Nanobody variants against an anti-sigma factor antagonist

The largely helical site on this anti-sigma factor antagonist mixes leucine, valine and glycine with hydroxyl groups and charged side chains. A binder must cover the nonpolar surface while compensating for the water it strips from polar groups. Every structure and outcome here was computed, and none was measured.

Target sequence: MFGVPPGGETSVTSHPDPRDGEMIRTTFDAVTEELEPGVLLVRLSGEIDIATTDFAAESIRAAVAPPARLVLIDVSAVTFCSSAGLGNLVEARNLAGQHNITLALVGVGRPVDRPLSVTGLGGQFRIYADVEEARRELP

Starting nanobody: QLQLVESGGGLVQAGGSMRLSCAASGSISTHVLGWHRQAPGKQRELVAAILLSLTLYDDSVKGRFTISRDNTKNTVYLQMNSLKVEDTAVYYCARDFYTDSGDSYWGQGTQVTVSS

Computed backbone of the complex, before any changes:
């Protein structure tokens, strides 16, 4: 389509910006919305790796901060998660603890589930199938 | 290509202690590092993992083993205390060991033998 570069599934670098020649941020995005006062949903999509981890970290850090009380990170559209991506999730967990914010992951598919399962990190997170389940189970 | 080289293995009496080291030829600071072991006749199993400051352990070694790292030396450690005969195995250092896409790296292993 318009703006889609050849071989585009992984051509992105870490900056969100206008092409430093290419459509680099089309392989990763982070969108935050407030579902109700103090409840944020961060939707991550694409590949989280060394090239995109700084943008992911900035987005997470902005959401996992006062005055939020509950942050849900939706990873259902994540297609690849490197160790740098796992690091982003661990940082989110640490920030939530520091600010007394409840954090949960939703929509954990194979690209995220496999790294969490093989490393044993899955037990360090609250994980729900989707936003509705998380909101039902969390205050 | 990243190389991982384990050292520190050997023979130790039950109840003793041993520290394994794994030197990486490149950066490890943002990566998942782990120690696995394979005992005779058994499948290789994850013993401990570290990512940033978060550490995880198999139940059989919890309280006895400590994984740590020194990012300035690109080195991962496994401190093993109160060793038991059943800890006898070849111990492997690994980076990003959850991928089968060729981004995982493994050392060649170091033998740890615990005698009664």
């Amino acid at each position: 389509m318009f703006g889609v570069p050849p071989g585009g599934e992984t051509s992105v670098t870490s900056h969100p910006d206008p092409r430093d020649g290419e459509m680099i941020r089309t392989t990763f995005d982070a969108v935050t919305e407030e579902l109700e006062p103090g409840v944020l949903l961060v939707r991550l999509s694409g590949e989280i790796d060394i090239a995109t981890t700084d943008f992911a970290a900035e987005s997470i850090r902005a959401a996992v901060a006062p005055p939020a009380r509950l942050v849900l990170i939706d990873v259902s559209a994540v297609t690849f998660c490197s160790s740098a991506g796992l690091g982003n999730l661990v940082e989110a967990r640490n920030l939530a603890g520091q600010h007394n914010i409840t954090l949960a992951l939703v929509g954990v598919g194979r690209p995220v589930d496999r790294p969490l399962s093989v490393t044993g990190l899955g037990g360090q997170f609250r994980i729900y199938a989707d936003v509705e389940e998380a909101r039902r189970e969390l205050p | 290509q990243l190389q991982l080289v384990e050292s520190g293995g050997g023979l130790v009496q039950a109840g003793g202690s041993m520290r394994l080291s794994c030197a990486a030829s490149g950066s490890i600071s943002t990566h998942v590092l782990g120690w696995h072991r394979q005992a005779p006749g058994k499948q290789r199993e994850l013993v401990a993992a570290i990512l940033l400051s978060l550490t995880l352990y198999d139940d059989s070694v919890k309280g006895r083993f400590t994984i740590s790292r020194d990012n300035t030396k690109n080195t991962v450690y496994l401190q093993m205390n109160s060793l038991k005969v059943e800890d006898t195995a070849v111990y492997y250092c690994a980076r990003d060991f959850y991928t089968d896409s060729g981004d995982s790296y493994w050392g060649q292993g170091t033998q740890v033998t615990v005698s009664s």

Numbering runs sequentially along each chain rather than by an antibody scheme, and residues are the nanobody's unless marked as the target's. In the starting model, the CDR2 leucines lay over target L86, G87, V90 and L121, while CDR1 and CDR3 met target S83 and T119. Each trial was compared with the parent sequence, the best design up to that point.

Trial 1, V32T with S53H, ranked far worse. V32 in CDR1 had rested against target T119, and S53 in CDR2 had only grazed target N94. The variant could not be placed reliably, so the effects of a new hydroxyl and a bulkier ring remained unclear.

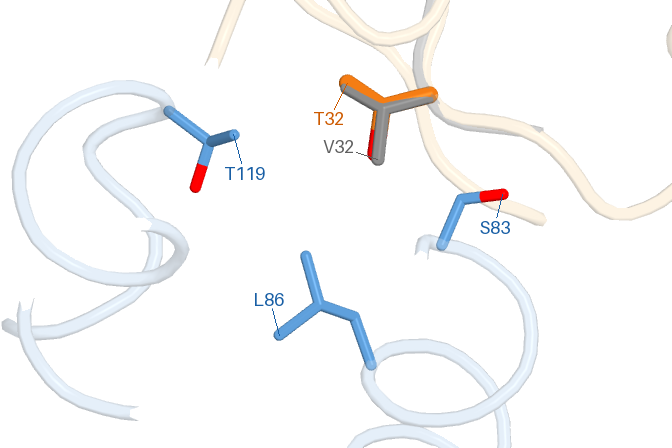
V32T overlaid on the parent's pose near target S83, L86 and T119, with the old side chain gray, the new one orange and target residues blue. These views use one predicted model apiece and draw its polar contacts as dashes; the text counts only contacts that most of the models share.

In trial 2, L51P, L52V and S53K were strongly disfavored by the calculation. Both leucines had covered target G87 and V90, with L51 also reaching target L86. No dependable pose emerged. Proline may have distorted CDR2 while valine shortened its reach, though lysine could also have contributed.

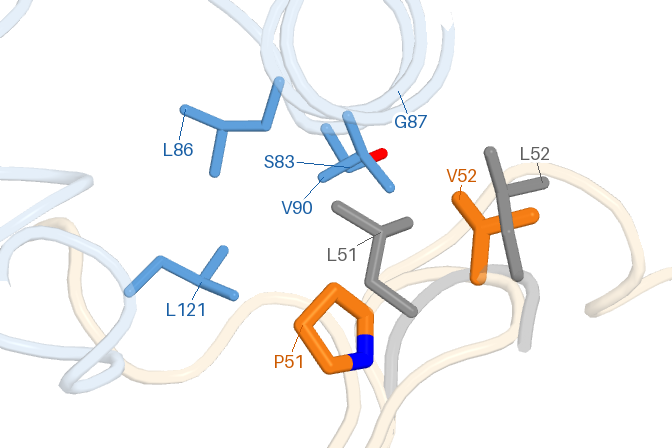
L51P and L52V overlaid on the parent's pose beside target L86, G87 and V90.

Trial 3 paired L56K with F97V and was predicted to be severely damaging. L56 in CDR2 had contacted target G120, L121 and Q124, and F97 in CDR3 had covered target V118 and T119. The new pose was uncertain, but burying a charge and removing a ring were both plausible costs.

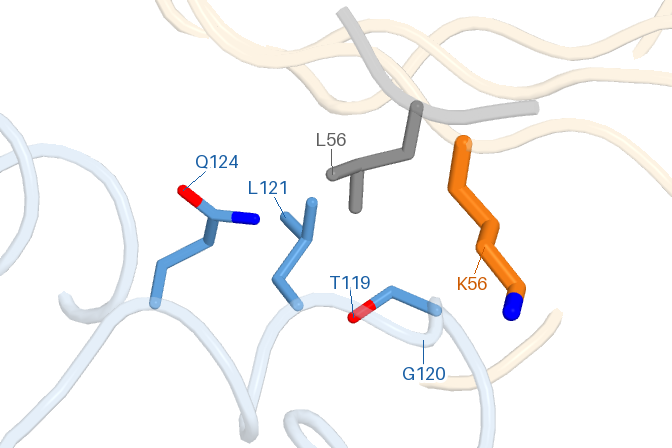
L56K beside target G120, L121 and Q124.

S53G and F97M, in trial 4, underperformed in silico. Glycine removed the side chain near target N94, and flexible methionine replaced the ring on target V118 and T119. Added flexibility may have hurt, although there was no trustworthy pose to check.

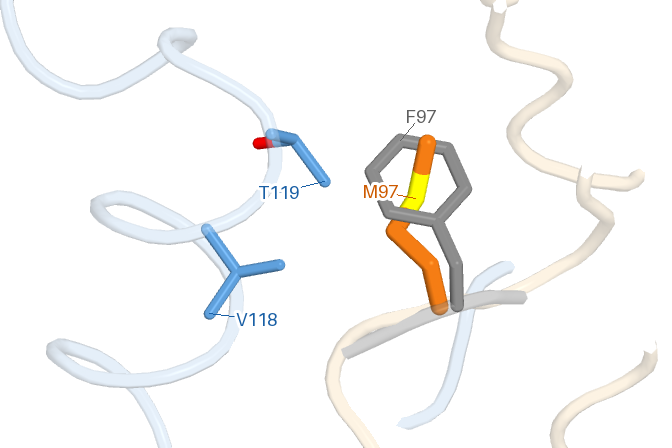
F97M beside target V118 and T119.

Trial 5 combined L51S, F97V and Y98F and was expected to reduce affinity sharply. Y98 in CDR3 had lain among target S83, L86, P115 and V118, hydrogen bonding to the serine's backbone. Its hydroxyl was removed along with nonpolar bulk at 51 and 97, and the resulting pose was too uncertain to interpret. The starting design remained the parent sequence.

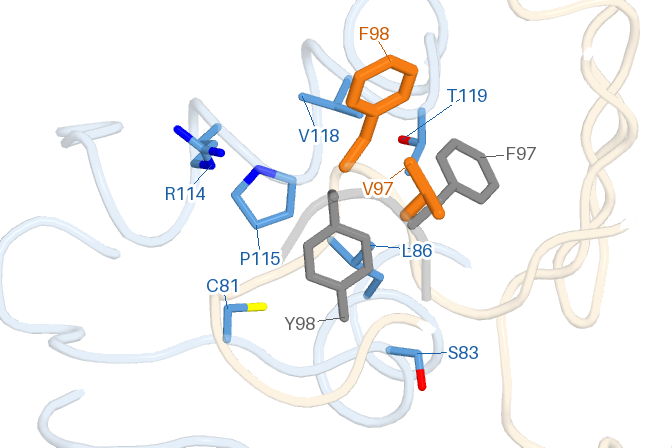
Y98F and F97V overlaid on the parent's pose near target S83, P115, V118 and T119.

Trial 6, with V32I, L56N and F97L, ranked far better and became the parent sequence. N56 kept leucine's contact with target G120 and L121 and added a hydrogen bond to the backbone of target T119. I32 still met that threonine, and A49 joined it, while L97 only brushed target V118. Pairing an amide with the target backbone seemed the likeliest gain, but no substitution was tested alone.

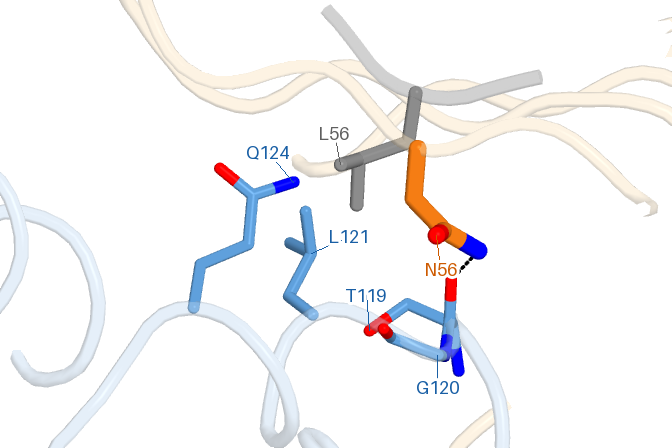
L56N beside target T119, G120 and L121.

N56M and D100K, in trial 7, underperformed by a wide margin in silico. Methionine could not replace the amide's bond to target T119, and lysine reversed the CDR3 charge that had formed a salt bridge with target R114. Either could have been responsible, and the model offered no reliable placement.

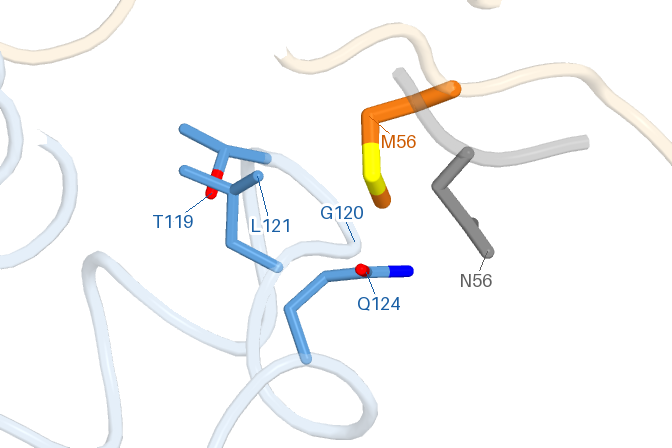
N56M beside target T119, G120 and L121.

Trial 8, L97F with Y98F, was favored by the calculation and carried forward. The restored ring at 97 again covered target V118 and T119. F98 lacked tyrosine's hydrogen bond to target S83 but lay against target P115 and V118. The recovered packing may have outweighed the lost bond.

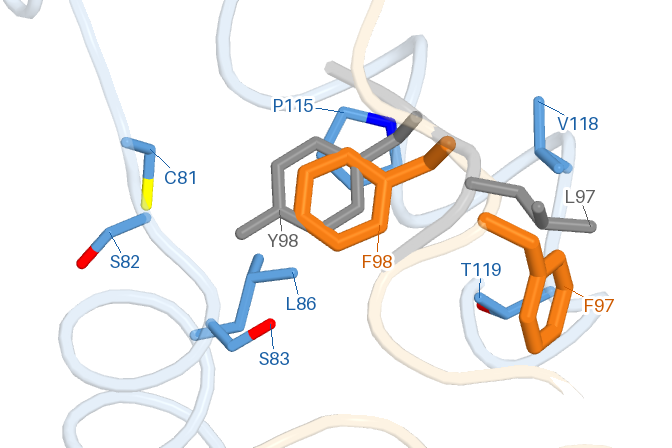
Y98F and L97F among target S83, P115, V118 and T119.

In trial 9, I32T and L52I were predicted to be tolerated, ranking about level with the parent sequence, which was retained. T32 traded contact with target T119 for a side-chain hydrogen bond to target S83, perhaps an even exchange. I52 still covered target G87 and V90 and also reached target E91.

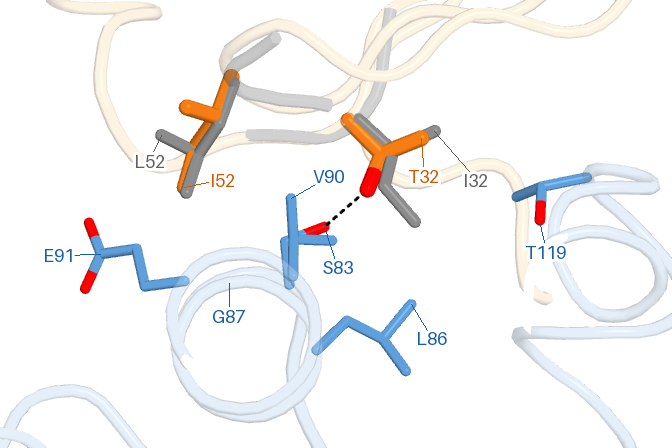
L52I and I32T near target S83, G87, V90 and T119.

Trial 10 introduced I32V and F98W and was expected to enhance affinity. V32 stayed against target T119. W98 kept phenylalanine's contacts and extended to target S83, L86 and T119, while T30 and H31 gained hydrogen bonds to target S83. The larger indole probably filled the space between the helices more completely, though valine may have helped. Both substitutions entered the parent sequence.

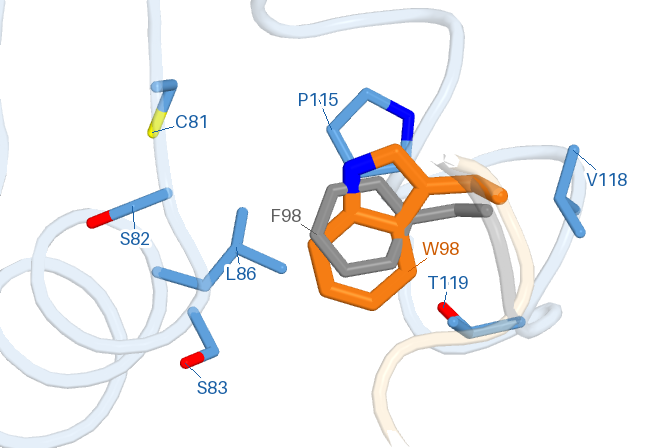
F98W among target S83, L86, P115, V118 and T119.

T30N, V32I and F97L, in trial 11, ranked far worse. The bonds from the backbone at 30 and from H31 to target S83 disappeared. I32 still met target T119, but L97 made only glancing contact with target V118, and a regained salt bridge from D100 to target R114 did not compensate. Since V32I and F97L had also appeared in trial 6, either T30N was costly or their effects depended on the accompanying residues.

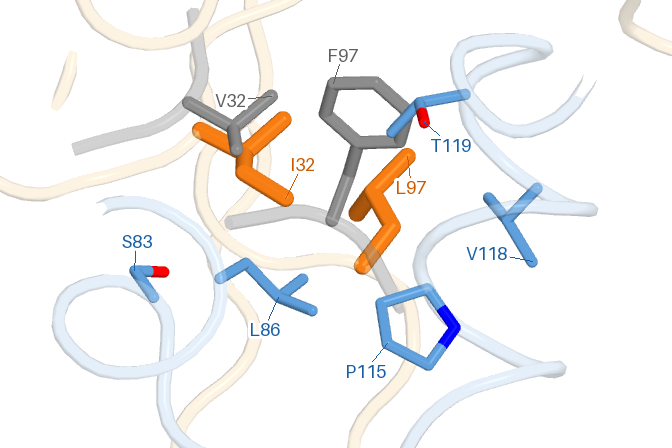
V32I and F97L near target S83, V118 and T119.

Trial 12, T30F with V32S, was heavily disfavored by the calculation. F30 lost the backbone bond to target S83 and hardly engaged the surface. S32 left target T119 and bonded to target S83, while H31 lost its own bond there. A similar exchange at 32 had been tolerated in trial 9, which cast some suspicion on the bulky F30.

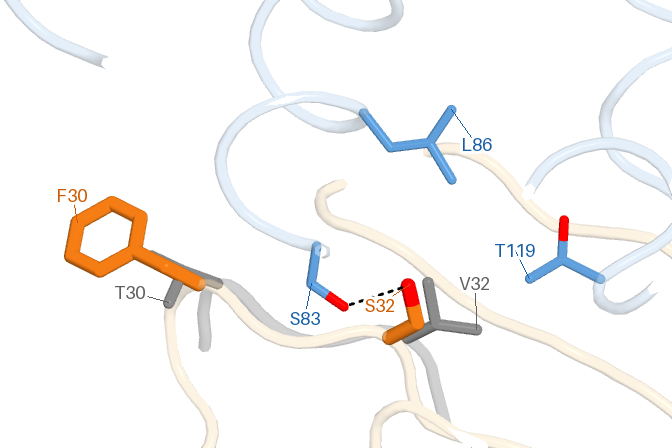
V32S and T30F near target S83, L86 and T119.

In trial 13, L52E, T55V and N56G were predicted to be highly damaging. E52 largely withdrew from target G87 and V90, a surface with little to offer a carboxylate. G56 lost the hydrogen bond to target T119. V55 preserved the backbone bond to target Q124, making the other two substitutions likelier causes.

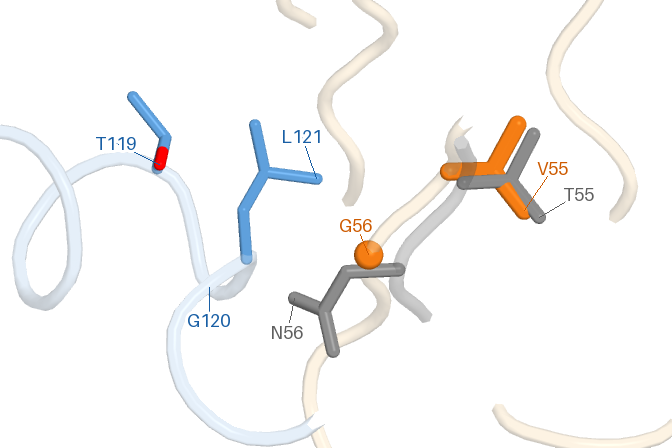
N56G and T55V beside target T119, G120 and L121.

L51H and L52I, in trial 14, were expected to reduce affinity greatly. L51 had spanned target L86, G87, V90 and L121, whereas histidine retained only the first of these, and I52 scarcely reached target V90. Given the tolerance of L52I in trial 9, the polar ring at 51 was the more probable liability.

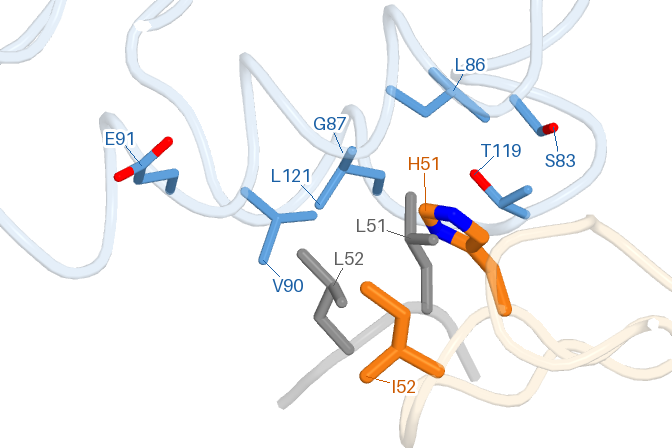
L51H and L52I against target L86, G87, V90 and L121.

Trial 15 joined N56T to D96Y and ranked much worse. The hydrogen bond from position 56 moved from the backbone of target T119 to that of target G120. In CDR3, Y96 gave up aspartate's bond to target S83 and settled on target V118 and T119. The pose shifted, and A49 and framework residue L46 lost contact with target T119, suggesting that the new contacts displaced more useful ones.

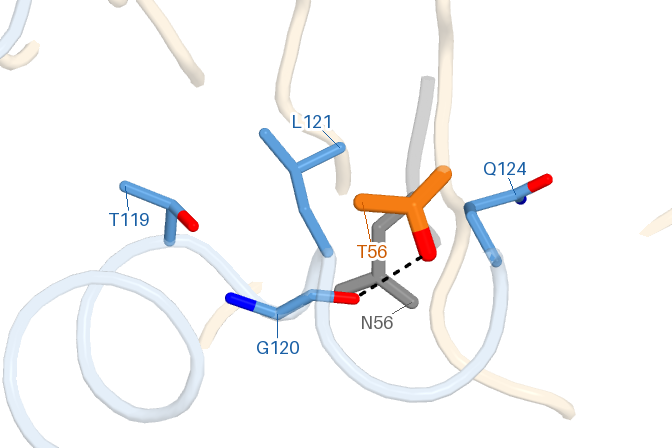
N56T beside target T119, G120 and L121.

Trial 16, with L52G, F97V and W98L, underperformed severely in silico. G52 had no consistent target contact, V97 only skimmed target V118 and T119, and L98 lost tryptophan's reach to target L86, V118 and T119. All three side chains had shrunk, so reduced nonpolar burial was a reasonable explanation.

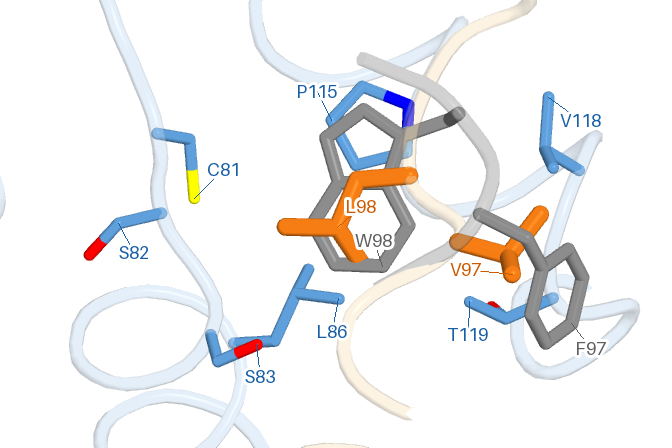
W98L and F97V among target L86, P115, V118 and T119.

The best design overall came from trial 10. It ranked far better than the start and had a confidently predicted interface. Positions 32 and 97 had returned to their starting residues, leaving L56N and Y98W as the only differences.

Final nanobody: QLQLVESGGGLVQAGGSMRLSCAASGSISTHVLGWHRQAPGKQRELVAAILLSLTNYDDSVKGRFTISRDNTKNTVYLQMNSLKVEDTAVYYCARDFWTDSGDSYWGQGTQVTVSS

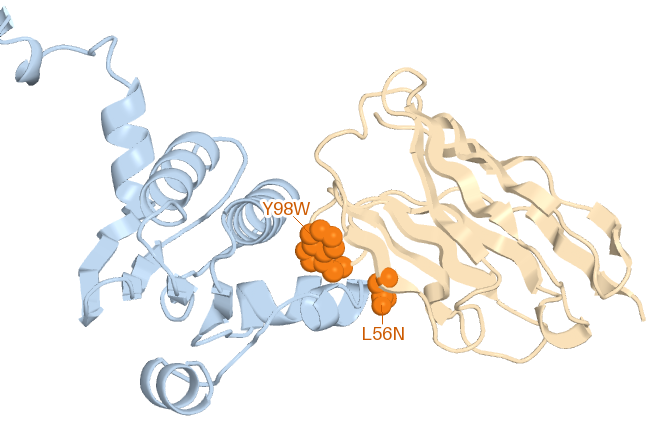
The final complex, with the target pale blue, the nanobody pale orange and the L56N and Y98W side chains as orange spheres.

The predictions favored broad nonpolar coverage held in place by specific hydrogen bonds. In CDR3, that meant tryptophan at 98 between target L86 and P115, with phenylalanine at 97 over target V118 and T119. In CDR2, it meant aliphatic side chains at 51, 52 and 54 around target V90, and asparagine at 56 to bond with the backbone of target T119. Valine suited position 32, while H31, D96 and the backbone of T30 supplied partners for target S83. The salt bridge to target R114 was absent from the best model and appeared dispensable.

Because substitutions always came in groups, these preferences remained inferences. The calculations argued against polar or charged residues at 51 and 52, smaller aliphatic replacements for the rings at 97 and 98, removal of the amide at 56, and bulky rings at 30 or 96 that could disturb the hydrogen bonds around target S83.